Our target was a PadR family transcriptional regulator from an Acidobacteriota bacterium.

Target sequence: MTHGKTSFTPGTPLPDHWFHILLALADDNRHGLGIIQEVTAQTDGHIQIWPGMLYLALKRMTDDGLVAETEPPMGFVAGGGRPRFYRITPLGRRACKTEADRHARLVNAARAKRILTRNL

Starting antibody Fv, with heavy (HC) and light (LC) chains each numbered sequentially: VH: QVQLVQSGAEVKKPGASVKVSCKAFGYGFRWYYMHWVRQAPGQGLEWVGWINPATSSPKYAQKFQGRVTMTRDTSISTAYMELSRLRSDDTAVYYCARADYNKDNEWLDVWGQGTMVTVSS VL: DIQMTQSPSSVSASVGDRVTIACRASQDIDNGLNWYQQRPGKAPQLLIYAASKLQSGVPSRFSGSGSGTDFTLTINSLQPEDFATYYCQQEWTVLWTFGGGTKLEIK

Folding the sequences together gives this model.
């Protein structure tokens, strides 16, 4: 009956760190460190996800069907064992797109209100 | 080589429960969602739900919410569907099916042979 | 829930005929539609995924088209083994649904 602190409901905004994780998985399957590195790179260091926060989010997103564990790539080498790799699911990709579209609408509104300039 | 093998036919009374098993062969069981689909005699296909074998997390069609439980045992690559409080209109063939995927889409590429469940009063 | 409507519910045709089967979704599902064939007494089998992609091993006489709400399965040069029931199915949302089926019978 009782849900966790955060769960996916279609049509509602994603938590910011969920959106960044989905975006990081949109072009490649990644293990946890790879996701952290990609989020850092795609935000120029402005967003850094700590490992504990990442794995809690991954568990919740997996339970909601937005991401799934996937087989590690052939020949992947990591110290101490084979890490879990994650993929974005088709549902996760659609959720990511909906969130990205929401942000695009806000950017358009900011341009119309002259917070942003047209020629950037 | 990829194959799903289901448990045998069941005959039940109204009010009872049934648990159907689906054993997977020839692929990494944890990496693919397992779906359950039923078909009443002479009728079309009806989606029941899916289970994520990696986490045991399920999703059910609204109509079955509260009566169906999907589980799995990864050590034997087997998925289960239990339907409780059976009614005569639950008489159907119950199929398990593996969901294959790519980045944009999902589909059911491998099906079990089906399990006939008959509920008679 | 997304409702999937197939038409016709049945069709009679002869070997060698071209047959088309329609599937309509109650909302835009982009290309999130699959087609299955079910021969009498058998489990369903995947024919087409992502609206138009042919599953491995499926003969090239089968094709799928459409996007959004309107989809078509086409069988060119019907063969005896094609007399079966055909189902469309949407995977657009987490809650999947099938169409009612189209039974293809020998004339």

All the structures and binding outcomes here were predicted by computation, not measured.

With HC A54V, the first design was predicted to grip the target far worse than the start. HC Ala54, in CDR-H2, had rested against the target's Glu69. The valine version could not be placed with confidence, so we can only infer that there was too little room for a branched side chain. We kept the alanine.

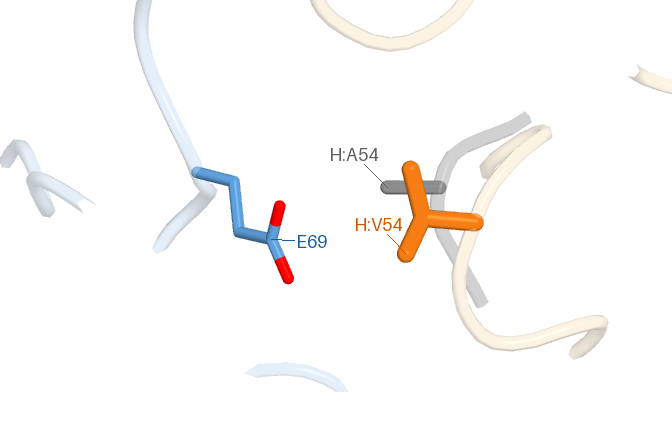
HC A54V laid onto the earlier pose, with the old side chain gray, the new one orange and target Glu69 blue. In every panel, a dashed line is a polar contact in that particular model; the text follows the consensus of the predictions, so the two can differ.

In comparison to the running best, still the start, the binder carrying LC W92E showed a loss of predicted affinity. LC Trp92, in CDR-L3, had lain against the target's Arg94 and hydrogen-bonded to it through its own backbone. You might expect glutamate to suit an arginine, but no reliable pose emerged. Perhaps the charge could not replace a broad ring, and the tryptophan stayed.

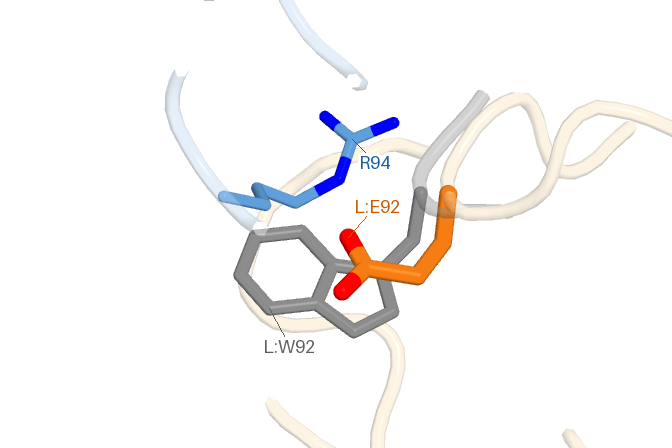
LC W92E beside target Arg94.

Applied to the running best, HC T55A strongly favored binding in the model and was carried forward. This CDR-H2 position only grazed the target's Thr62, both before and after, so the contacts did not explain the gain. One possibility is that the loop settled more easily without threonine's branched side chain.

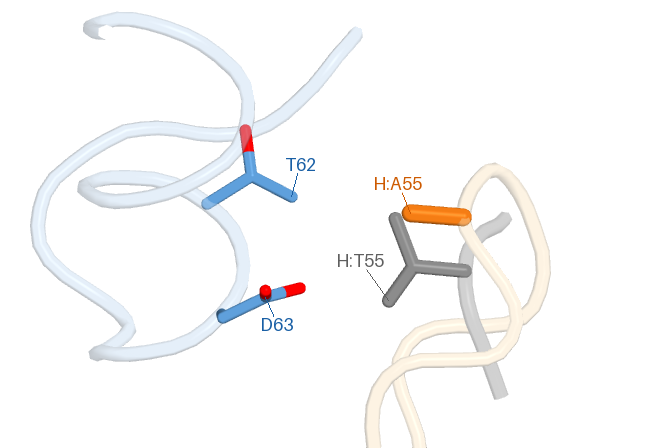
HC T55A with target Thr62 and Asp63.

With HC W31H and HC N105Y together, the binder's computed grip was far worse, and neither was kept. In CDR-H1, histidine retained the tryptophan's contacts with target Glu69, Thr70 and Glu71 and added a hydrogen bond to Glu71. In CDR-H3, tyrosine brushed target Pro90, as asparagine had, and also Arg94. Meanwhile HC Arg30 came near target Arg84, a like charge. The smaller ring, the bulky tyrosine or that repulsion could each have contributed.

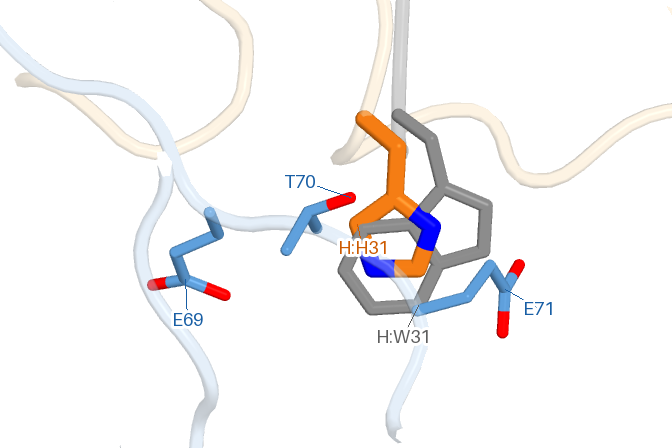
HC W31H against target Glu69, Thr70 and Glu71.

Compared with the running best, the design carrying HC Y33G lost predicted affinity and was set aside. HC Tyr33, in CDR-H1, had lightly touched target Gly65, Val67, Ala68, Arg87 and Thr89. Glycine made no lasting contact, although HC Trp31 now reached target Pro72. Those light touches may have added up, or glycine may have left the loop too flexible.

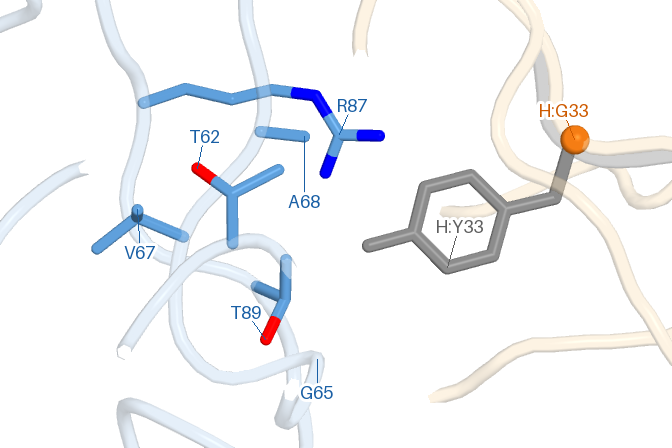
HC Y33G among target Thr62, Gly65, Val67, Ala68, Arg87 and Thr89.

Applied to the running best, HC D104T was roughly neutral for modelled binding and was not adopted. HC Asp104, in CDR-H3, had bonded to target Arg94 through its backbone, and threonine did likewise. A main-chain hydrogen bond can survive a change of side chain, which probably accounts for the tolerance. Elsewhere, HC Trp31 gained contact with target Pro72, while HC Tyr101 lost its hydrogen bond to target Arg87.

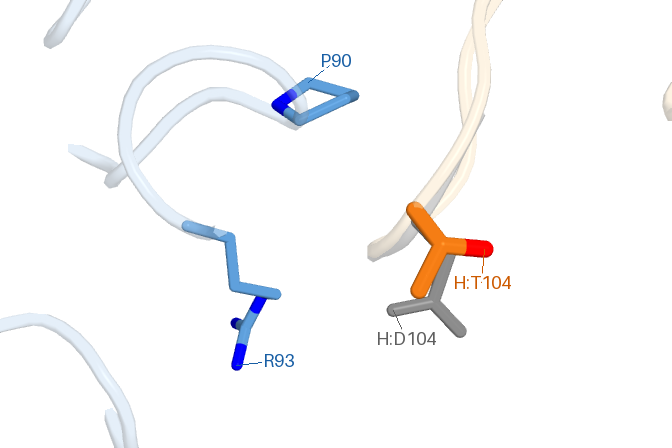
HC D104T near target Pro90 and Arg93.

With LC W92Y, the binder was expected to grip the target about as well as before, so the running best stood. Tyrosine preserved both the packing and the backbone hydrogen bond with target Arg94, though HC Ser57 slipped off target Asp63. Aromatic rings make good partners for arginine's flat, charged end, and here either ring appeared sufficient.

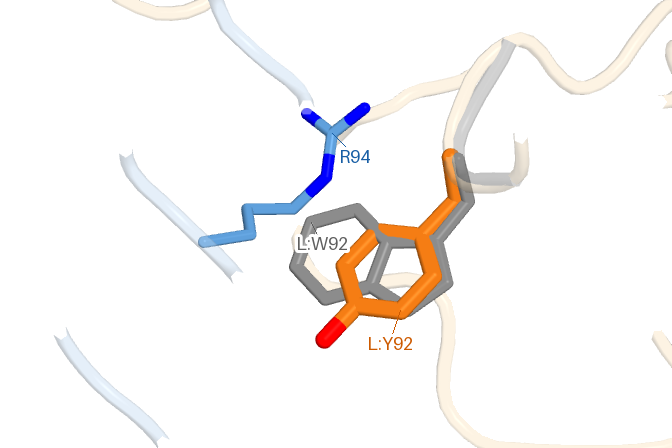
LC W92Y next to target Arg94.

In comparison to the running best, the design combining LC W92Y and LC V94I showed essentially no change in computed affinity. Tyrosine again held target Arg94 as tryptophan had. Further along CDR-L3, isoleucine kept the valine's contact with target Leu91 and extended to Asp64, while HC Lys59 gained a hydrogen bond to the backbone of target Asp63. The added contacts brought no evident benefit, and we left both mutations behind.

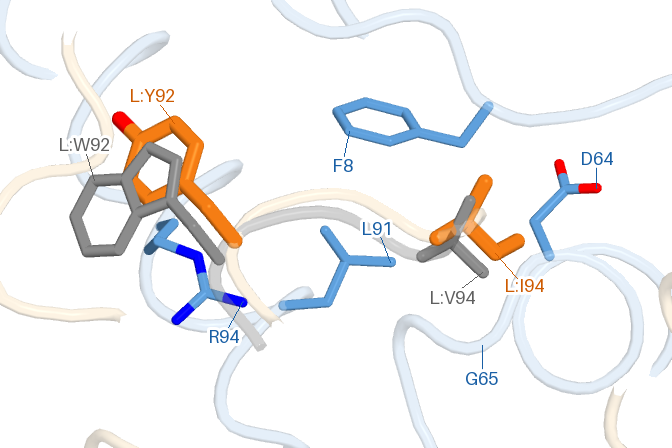
LC V94I and LC W92Y with target Phe8, Asp64, Gly65, Leu91 and Arg94.

Applied together, HC R30A and HC N102S disfavored predicted binding and were dropped. HC Arg30, in CDR-H1, had formed a salt bridge with target Glu69, whereas alanine found no stable partner. In CDR-H3, serine skimmed target Pro90 just as asparagine had, but the neighbouring HC Tyr101 lost its hydrogen bond to target Arg87. Either missing polar interaction might have mattered, and this design could not separate them.

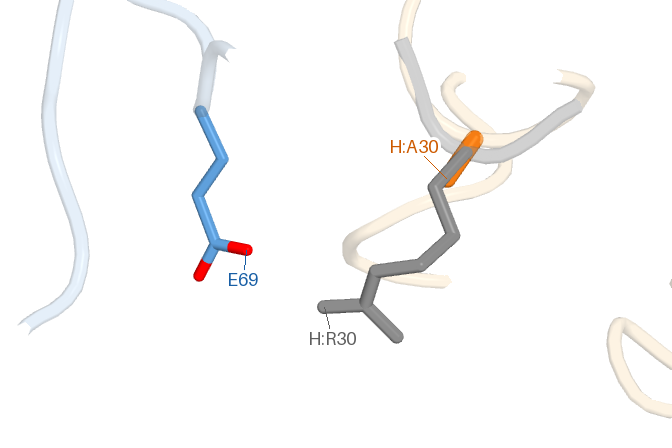
HC R30A beside target Glu69.

With HC S56G and LC G32A, the binder gripped the target better in the model and became the running best. At HC position 56, in CDR-H2, neither serine nor glycine made steady contact with the target. In CDR-L1, alanine just reached target Arg94, where glycine had made no lasting contact. That touch may have helped, or the new glycine may have eased a turn in CDR-H2, but the credit belongs to the pair.

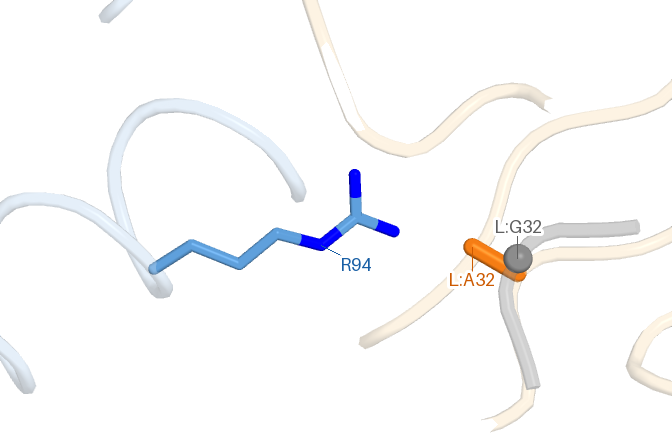
LC G32A near target Arg94.

Against that new running best, the design carrying HC N52H, HC P58T and LC T93G showed a gain in predicted affinity, and all three were carried forward. In CDR-H2, HC Asn52 had only grazed target Thr62 and Ala68. Histidine sat against target Ala68 and Glu69 and hydrogen-bonded to the Glu69 backbone. HC Thr58 brushed target Asp63, which the proline had not, while LC Gly93 kept the threonine's light touch on target Leu91 but not on Arg94.

Around them, HC Ser57 shifted its packing from target Asp63 to Thr62, LC Val94 picked up target Phe8, and HC Arg30 lost its salt bridge to target Glu69. Histidine offers a tempting explanation, since its ring can both pack and bond along a strand, but that mutation was never tested alone.

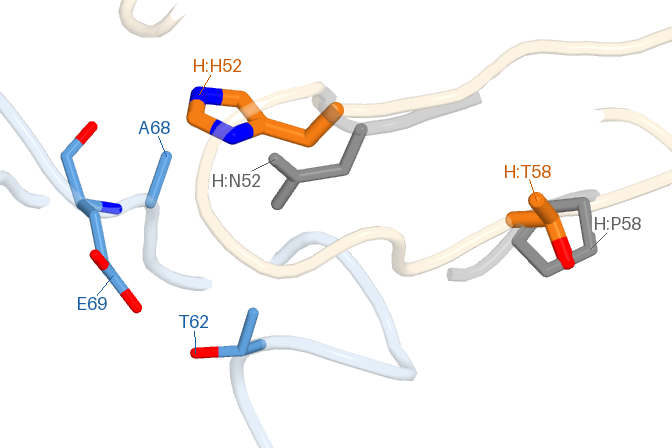
HC N52H and HC P58T with target Thr62, Ala68 and Glu69.

Applied to the running best, HC W50T disfavored binding in the prediction, so the tryptophan remained. HC Trp50, in CDR-H2, had covered target Gly65, and threonine made no consistent contact. HC Ser57 also lost a hydrogen bond to target Asp63, although HC Lys59 gained packing against Asp64. Glycine leaves the target's backbone exposed, and reaching that surface probably took a large, flat side chain.

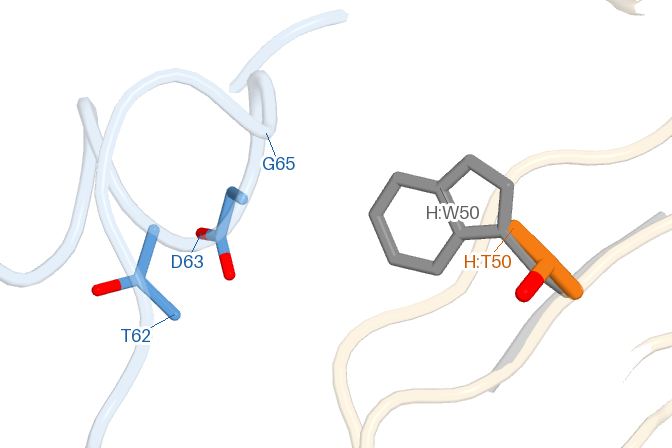
HC W50T facing target Thr62, Asp63 and Gly65.

With HC H52R and LC G93D, the binder was predicted to grip far worse, and both were discarded. HC His52 had fitted against target Ala68 and Glu69, bonding to the latter's backbone, and LC Gly93 had skimmed target Leu91. The variant gave no trustworthy pose, so its contacts were unknown. A long arginine may have crowded the strand, or aspartate may have been poorly suited to a hydrophobic neighbour.

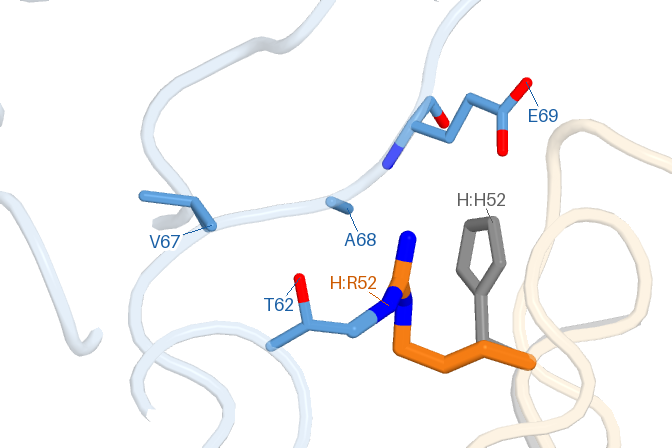
HC H52R with target Thr62, Val67, Ala68 and Glu69.

Relative to the running best, the binder carrying HC W31H and HC Y101Q lost computed affinity and was not retained. HC Trp31 had spanned target Glu69 through Pro72. Histidine bonded to the Glu69 backbone but fell short of Pro72, and HC His52 lost its own bond to that backbone. In CDR-H3, glutamine kept the tyrosine's packing against target Arg87 and added a hydrogen bond, while HC Arg30 regained its salt bridge with target Glu69. New polar contacts apparently did not repay the lost aromatic surface, though we cannot blame either mutation alone.

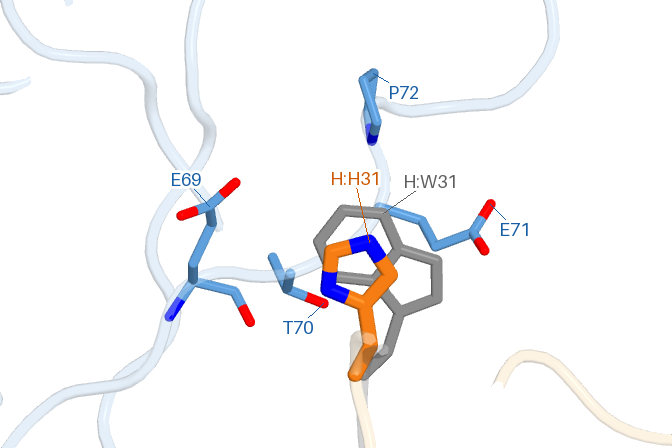
HC W31H along target Glu69, Thr70, Glu71 and Pro72.

Applied to the running best, HC A55L and LC W92Q disfavored modelled binding, and neither was kept. Leucine grazed target Thr62 and Glu69, as alanine had, and also Arg84. Glutamine preserved the tryptophan's packing and backbone bond with target Arg94 and added another hydrogen bond. HC Tyr33 gained contact with target Thr89, and LC Val94 with target Pro10. These contacts did not explain the loss, but bulk at HC position 55 or the missing ring at LC position 92 would each fit the earlier designs.

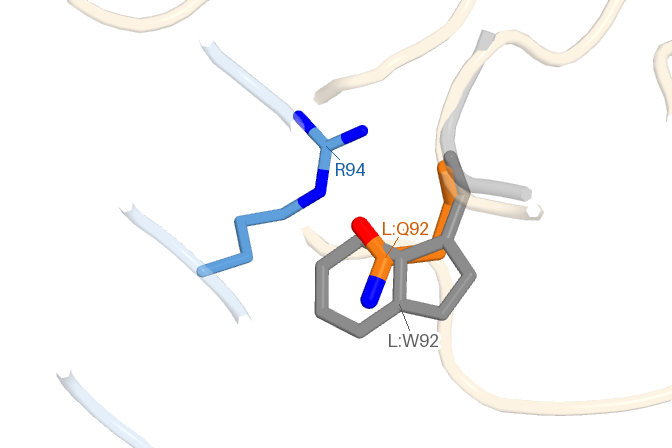
LC W92Q against target Arg94.

The best design overall therefore carried HC N52H, T55A, S56G and P58T, with LC G32A and T93G. It was predicted to bind far better than the start, with a confidently modelled interface.

Final sequence: VH: QVQLVQSGAEVKKPGASVKVSCKAFGYGFRWYYMHWVRQAPGQGLEWVGWIHPAAGSTKYAQKFQGRVTMTRDTSISTAYMELSRLRSDDTAVYYCARADYNKDNEWLDVWGQGTMVTVSS VL: DIQMTQSPSSVSASVGDRVTIACRASQDIDNALNWYQQRPGKAPQLLIYAASKLQSGVPSRFSGSGSGTDFTLTINSLQPEDFATYYCQQEWGVLWTFGGGTKLEIK

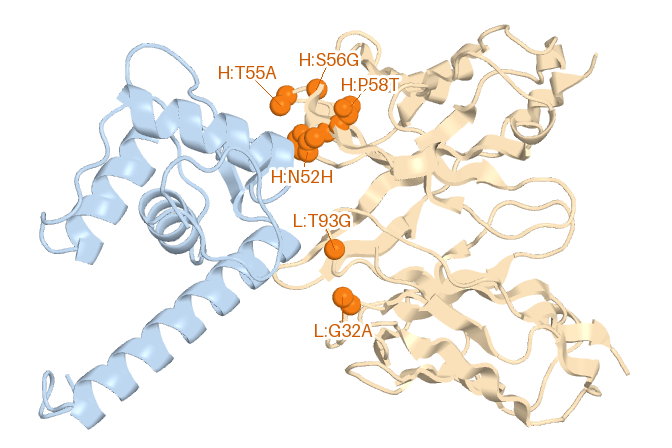
The whole final complex, with the target pale blue, the binder pale orange and the side chains that differ from the start as orange spheres.

So what did this target want from a binder? Along its stretch from Gly65 to Pro72, the predictions favored rings: HC Trp50 on Gly65, HC Tyr33 on Ala68, HC His52 bonding to the Glu69 backbone, and HC Trp31 reaching to Pro72. Nearby, HC Tyr101 lay against target Arg87, and the polar HC Ser57 and positive HC Lys59 met target Asp63 and Asp64. Small residues were preferred across HC positions 54 to 56.

On the target's helix from Pro90 to Arg94, the favored arrangement held Arg94 with an acid, LC Glu91, and with tryptophan or tyrosine at LC position 92. HC Lys103 and HC Asp104 offered backbone hydrogen bonds to target Arg93 and Arg94, HC Glu106 rested on target Pro90, and the hydrophobic LC Val94 met target Leu91 and Phe8.

The predictions argued against branched side chains at HC positions 54 and 55, against stripping the rings from HC positions 33 and 50, and against glutamate at LC position 92. Less directly, because those mutations came in pairs, they also discouraged trading a large aromatic side chain for an extra hydrogen bond.